The target is the zinc resistance-associated protein from Pseudohalioglobus, possibly just one domain of it.

Target sequence: MKTLIKAAMTGAALSGVLLLSAGAVAMGHHPGHNPERMLAHMTEKLELTETQQTQIEALLAENRSAMQADRQRMDEIRDSLKAMRADFDAGQVTRLTDELGEITSRMAYSLASTQADVYQLLTAEQREEMDELQAVREKRMQKRRPGRD

Starting minibinder sequence: RRRRRRRRRRERRRLLAAILSAIEAMQALLEFAALIYRNYGDYFDDGDDDDDDDDDDDDDNDAEDMFKFAMNLAADLMILIMIAARKIAKAQ

The predicted pose of the binder on its target:
Amino acid sequence: MKTLIKAAMTGAALSGVLLLSAGAVAMGHHPGHNPERMLAHMTEKLELTETQQTQIEALLAENRSAMQADRQRMDEIRDSLKAMRADFDAGQVTRLTDELGEITSRMAYSLASTQADVYQLLTAEQREEMDELQAVREKRMQKRRPGRD
Amino acid sequence: RRRRRRRRRRERRRLLAAILSAIEAMQALLEFAALIYRNYGDYFDDGDDDDDDDDDDDDDNDAEDMFKFAMNLAADLMILIMIAARKIAKAQ
């Protein structure tokens, strides 16, 4: 696992794929980062009960608060790493990137854990709908360019 | 002198440690970005494979902002990795 992942990451980095990081915002469109809108979409698509809405809202709010704090620290680390370009210090880079990896892994775990908790609050029918929507999206992502419909 | 060789070896080891740590952080960032896309897309791709035309808020959402931030930060790490690798090559 680690060796395969490292090889894939090294290959992607050598190809310079990261140069495409800017400018994709206009294509992604913007449902908004407002948690009330995300919950409203879930409620409509899954027909959530009032109790489920309350429970899911609490889970999403808790996750949002934790991610916001970690996001602030990541931004500070980015600024510090940018300063390393002009005055490289291997020890400081190591310390900053170690912390960054820890923060990033914590955020990924929190996101995955929150999604698992939400899934457990759903009925079997709601879970089936959620899984079905995900399967449709995966099929679309696997299709070639959209020039066909 | 032998002290200079020991200092060069220690510096090379520190540079290698920095490269390894940066690669691991970059890997975590790319995995996190992929997780954001997968989880966020599930809630917004259900009726429109292009996008919903919801004009309530034209702002980027937090998940999309975080995705872009992670990708840009991974690029910044790649630059630092190349700097460290060049320093190792010059020290040899």
């Amino acid at each position: 696992m680690k060796t395969l992942i490292k090889a894939a990451m090294t290959g992607a980095a050598l190809s310079g794929v990261l140069l495409l990081s800017a400018g994709a915002v206009a294509m992604g469109h913007h449902p908004g980062h407002n948690p009330e809108r995300m919950l409203a979409h879930m409620t409509e698509k899954l027909e959530l009960t009032e109790t489920q809405q309350t429970q899911i809202e609490a889970l999403l709010a808790e996750n949002r608060s934790a991610m916001q704090a970690d996001r602030q620290r990541m931004d500070e680390i980015r600024d510090s790493l940018k300063a390393m370009r002009a005055d490289f210090d291997a020890g400081q880079v190591t310390r900053l990137t170690d912390e960054l990896g820890e923060i990033t892994s914590r955020m990924a775990y929190s996101l995955a854990s929150t999604q698992a908790d939400v899934y457990q609050l759903l009925t079997a029918e709601q879970r089936e709908e959620m899984d079905e929507l995900q399967a449709v999206r995966e099929k679309r992502m696997q299709k070639r360019r959209p020039g066909r419909d | 002198r032998r002290r200079r060789r020991r200092r060069r070896r220690r510096e090379r080891r520190r540079l290698l440690a920095a490269i390894l740590s940066a690669i691991e952080a970059m890997q975590a960032l790319l995995e996190f970005a992929a997780l954001i896309y997968r989880n966020y897309g599930d809630y917004f791709d259900d009726g429109d494979d292009d996008d919903d035309d919801d004009d309530d808020d034209d702002d980027d959402n937090d998940a999309e902002d975080m995705f872009k931030f992670a990708m840009n930060l991974a690029a910044d790490l790649m630059i630092l990795i190349m700097i460290a690798a060049r320093k190792i090559a010059k020290a040899q």

All structures here are computed, and each outcome is a prediction about binding rather than a measurement.

What happens when the binder's loop receives D46E and D60E? The variant ranks level with the starting design and is not kept. Position 46 trades a salt bridge with target K45 for a hydrogen bond to H41, while position 60 only grazes the target with either side chain.

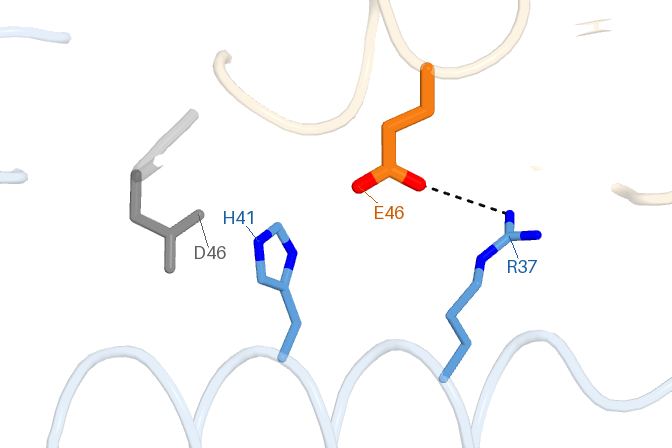
D46E near target R37 and H41, with the old binder overlaid on the new pose, the old side chain gray, the new one orange and target residues blue. In every panel, a dashed line is a polar contact in that particular model; the text goes by what most predictions agree on, which may be fewer bonds.

How do D52F in the loop and E64R in helix 2 fare? They are computed to be neutral and are dropped. Neither position holds a lasting contact before or after, which may explain why such different chemistry is tolerated.

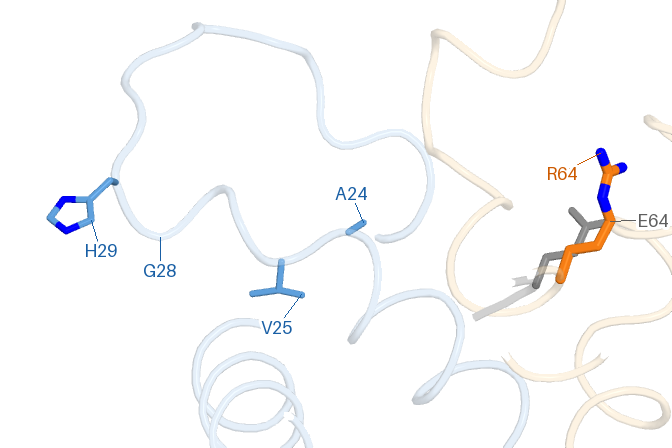
E64R near target A24, V25, G28 and H29.

What about F44Y in helix 1 with L73V in helix 2? The ranking hardly moves, so neither is kept. Position 44 stays peripheral. The shorter valine still meets target R78 but no longer reaches L100, a contact that appears dispensable here.

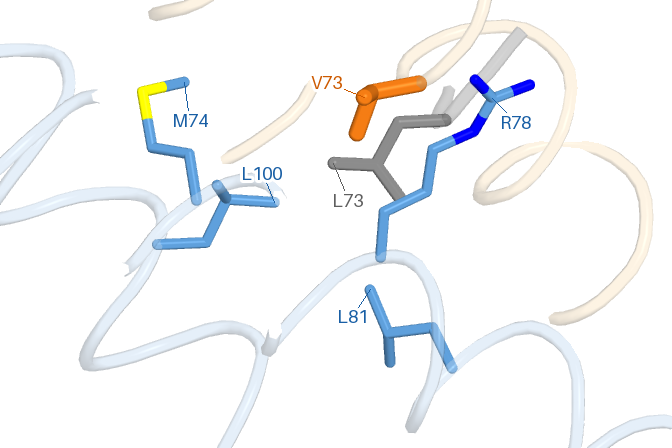
L73V near target M74, R78, L81 and L100.

Suppose helix 1 takes A25R and helix 2 takes D62E? The variant is predicted to destabilize the complex greatly and is discarded. Binder A25 lay against target T97 and L100; arginine meets T97 and G101 instead, and binder A18 and S21 lose their hydrogen bonds with T94. Position 62 gives up its salt bridge to target R71. A long side chain may displace helix 1, though either edit could be responsible.

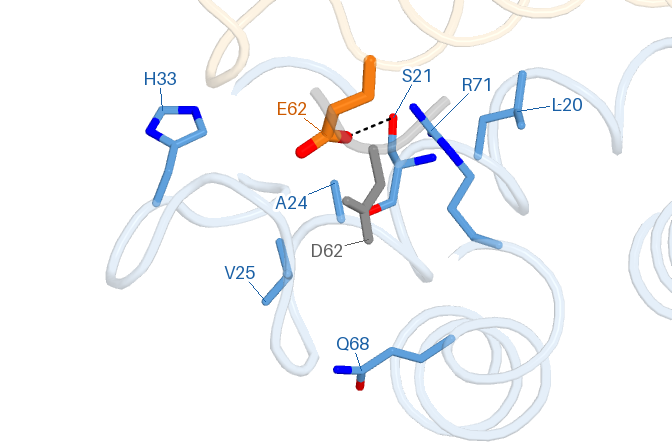
D62E near target A24, H33 and R71.

What follows from Y37R in helix 1 and D46Y in the loop? No appreciable change is predicted, and both are set aside. Position 37 leaves target M141, and position 46 loses its salt bridge to K45, so neither contact seems essential.

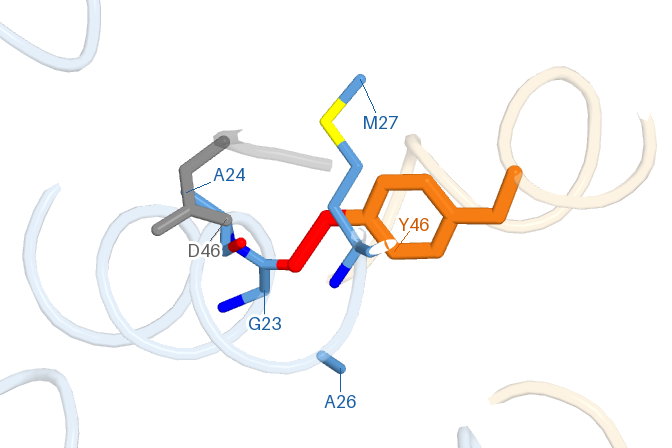
D46Y near target A24, A26 and M27, with the old binder overlaid on the new pose.

How does helix 2 respond to D65S and D76T? The variant ranks far lower and is dropped. Position 65 makes only glancing contact either way, but binder D76 had a salt bridge to target R85 that uncharged threonine cannot replace. That loss may be why the binder settles into a different pose.

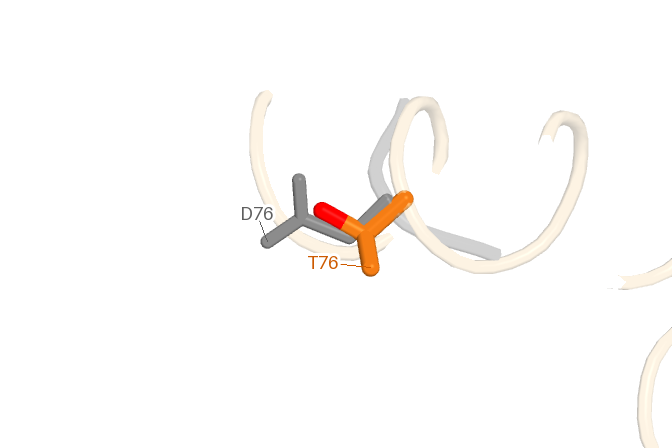
D76T, with the old binder overlaid on the new pose and no target residue close enough to draw.

What do A28L in helix 1 and D57N in the loop bring? They are computed to be favorable, and both are carried forward. Alanine touched target T104, whereas leucine also covers G101. Glycine has no side chain, so it plausibly leaves room for a larger nonpolar neighbor. Position 57 merely loses a faint contact with target R37, making leucine the likelier contributor, though the edits are not separated.

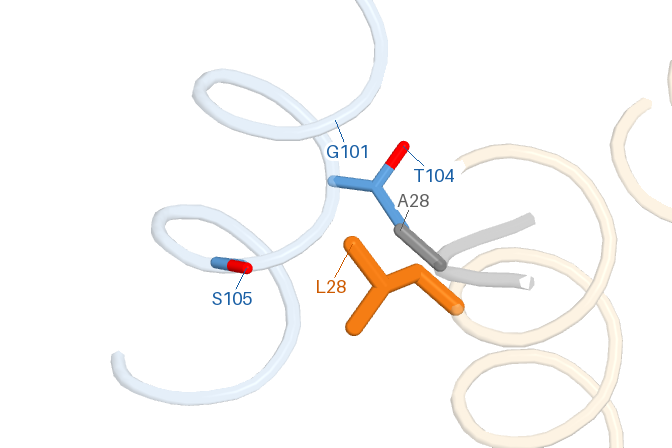
A28L near target G101, T104 and S105.

Where do I79F and I88L, both in helix 2, lead? This variant ranks alongside the best design so far, which stays. Phenylalanine rests against target R85 just as isoleucine did, and position 88 makes no persistent contact in either form.

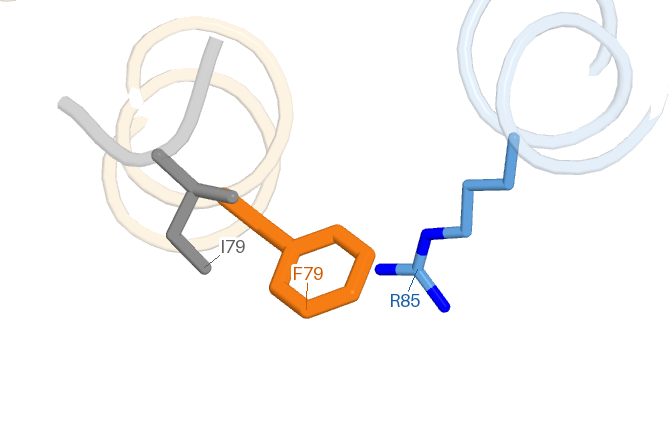
I79F beside target R85.

What is the effect of the loop edits D58A and D59E? The prediction is essentially unchanged, and they are not retained. Both aspartates were free of the target, and the only addition is alanine brushing target R37.

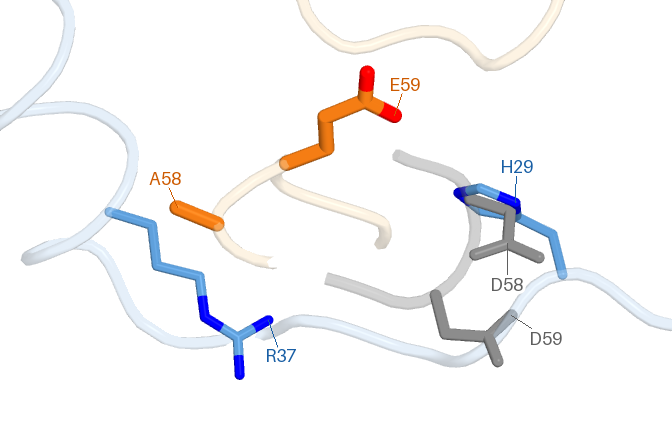
D58A and D59E near target H29 and R37, with the old binder overlaid on the new pose.

How about G41P in helix 1 with D76A in helix 2? The pair is computed to be strongly unfavorable and is discarded. Binder G41 loses its light touch on target R137 and R140, the salt bridge from position 76 to R85 disappears, and the binder docks differently. Proline can disrupt a helix, but the shared outcome with the D76T variant points toward the aspartate mattering too.

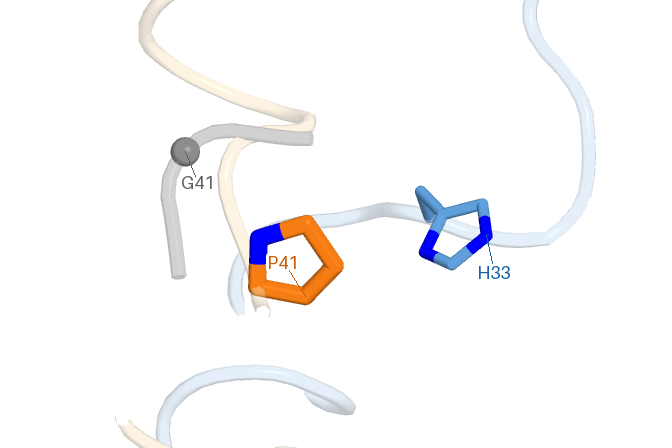
G41P near target H33, with the old binder overlaid on the new pose.

What comes of Y40W in helix 1 and F69W in helix 2? The variant ranks much lower, so both are dropped. Binder Y40 nestled among target M38, L111 and Q115, hydrogen bonding to the last; tryptophan keeps none of this, perhaps because it is bulkier and lacks the hydroxyl. At position 69, tryptophan retains target M74, exchanges R78 for R71 and hydrogen bonds to D75. The losses at position 40 look the likelier cause.

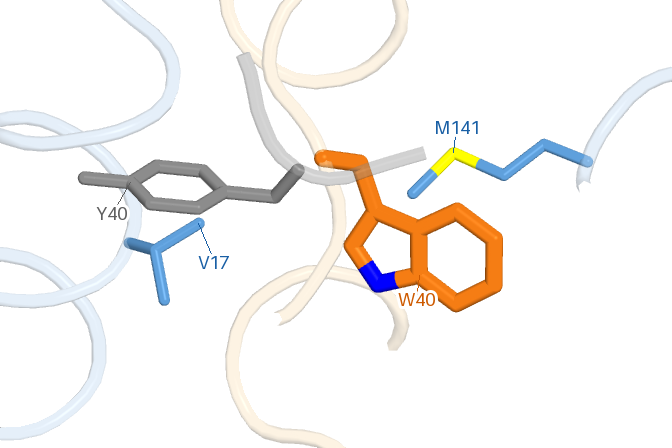
Y40W near target V17 and M141, with the old binder overlaid on the new pose.

What if L15Q in helix 1 accompanies A84L in helix 2? They are predicted to destabilize the complex and are not kept. Both original side chains lay against target F88. Polar glutamine leaves that ring, while the new leucine stays on it, and binder L80 loses target M84 and R85. Lost nonpolar contact and crowding are both plausible reasons.

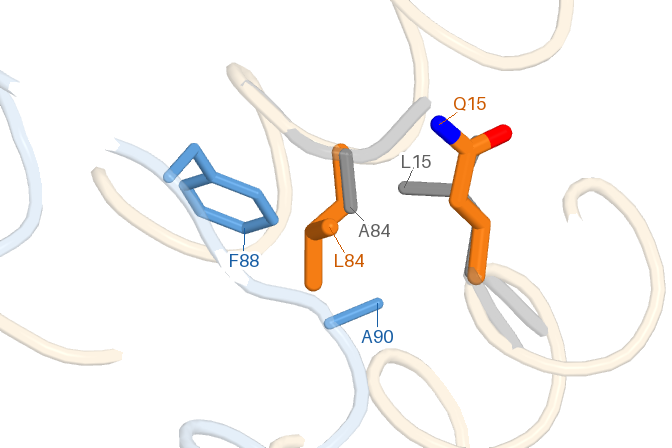
L15Q and A84L near target F88 and A90, with the old binder overlaid on the new pose.

How do N57K in the loop and I83A in helix 2 compare? Their computed effect is negligible, and the best design so far stands. Position 57 remains unengaged. Alanine gives up isoleucine's contacts with target R85 and F88, and the contacts do not explain why this costs so little.

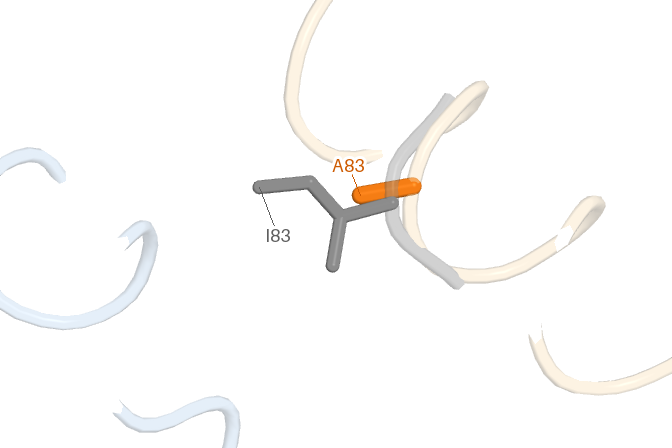
I83A, with the old binder overlaid on the new pose and no target residue close enough to draw.

What results from F32Y in helix 1 and L77K in helix 2? This combination is computed to be highly unfavorable and is dropped. No reliable pose emerges, so the new contacts are unknown. Binder F32 sat against target T104, M107 and A108, and L77 skimmed L81, T97 and L100. These largely nonpolar surroundings may suit a hydroxyl or a charge poorly.

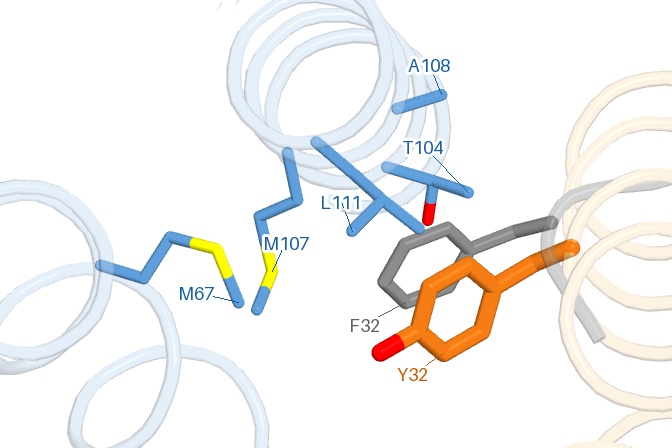
F32Y near target T104, M107, A108 and L111, with the variant overlaid on the earlier design's pose.

What do Y43L in helix 1 and M78E in helix 2 do? The variant ranks higher, and both edits are carried forward. Leucine keeps tyrosine's contacts with target M38 and H41, while glutamate just reaches A12 and A13, where methionine had no stable contact. Binder A34 now meets target M141, and binder Y37 and D45 engage R140, the latter through a salt bridge. The smaller leucine may let helix 1 settle better, but neither edit is tested alone.

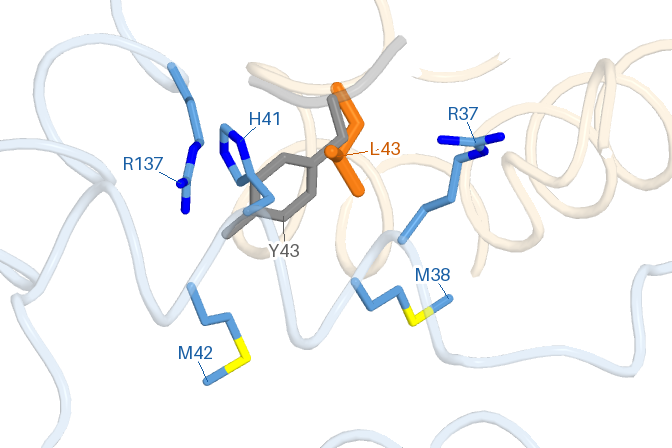
Y43L near target M38, H41, M42 and R137.

How does the binder fare with S21P in helix 1 and L80K in helix 2? A large destabilization is predicted, and the variant is discarded. Proline still touches target T94 and T97 but loses serine's hydrogen bonds to T97 and D98. Binder L80 lay among target L81, M84, R85 and F88; lysine keeps F88 and hydrogen bonds to the L81 backbone. A distorted helix or a charge in a greasy site could each account for this.

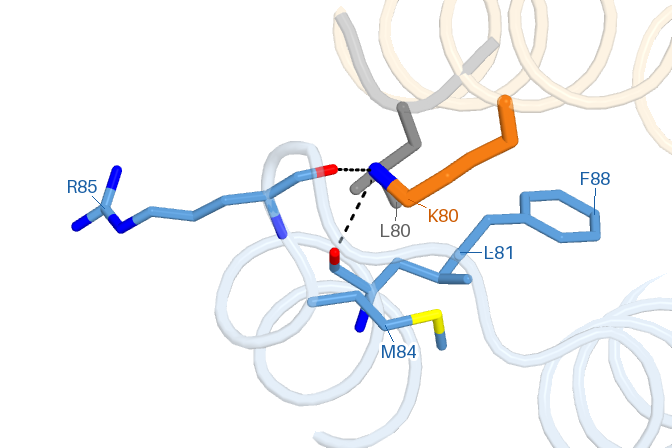
L80K near target L81, M84, R85 and F88.

What about A17R in helix 1 with D55I in the loop? The ranking holds steady, and neither is adopted. Arginine leans on target T94, which alanine only grazed, without evident benefit. Position 55 stays clear of the target.

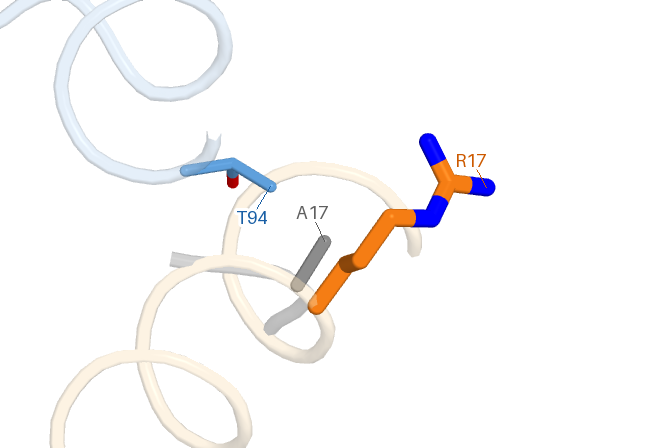
A17R beside target T94.

What changes with D51E in the loop and D65N in helix 2? The pair is computed to be neutral and is left out. Position 51 remains unengaged, and position 65 loses only a fleeting contact with target H29. Tolerating the loss of this charge hints that D76T, rather than D65S, drove the earlier drop.

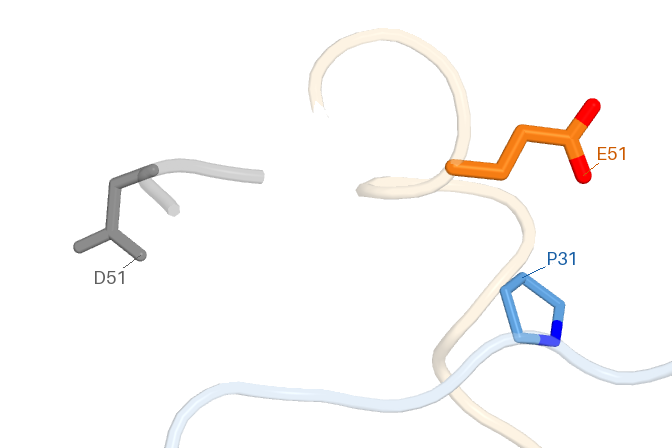
D51E near target P31, with the old binder overlaid on the new pose.

The best design overall carries A28L, Y43L, D57N and M78E. It ranks higher than the start, and its interface is predicted with confidence.

Final sequence: RRRRRRRRRRERRRLLAAILSAIEAMQLLLEFAALIYRNYGDLFDDGDDDDDDDDDNDDDNDAEDMFKFAMNLAADLEILIMIAARKIAKAQ

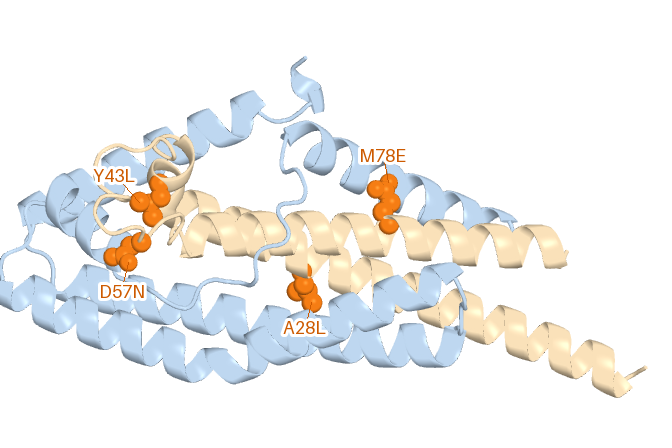
The final complex, with the target pale blue, the binder pale orange and side chains that differ from the start as orange spheres.

For this target, the predictions favor nonpolar side chains along both binder helices, although paired edits leave each position's share uncertain. Binder L28 and F32 cover the target from G101 to A108, Y40 and L43 meet target M38, and L15, L80 and a small A84 gather around target F88. Small side chains appear preferred at binder positions 21 and 25, with serine supplying hydrogen bonds to target T97 and D98. Binder D42 and D45 pair with target R140, and aspartate seems worth keeping at 76, though its salt bridge to R85 is not seen in the final model.

The predictions disfavor variants with prolines in helix 1, tryptophans at 40 and 69, or added polarity or charge at 15, 25, 32, 77 and 80. The acidic loop tolerates many edits and seems to offer little predicted gain.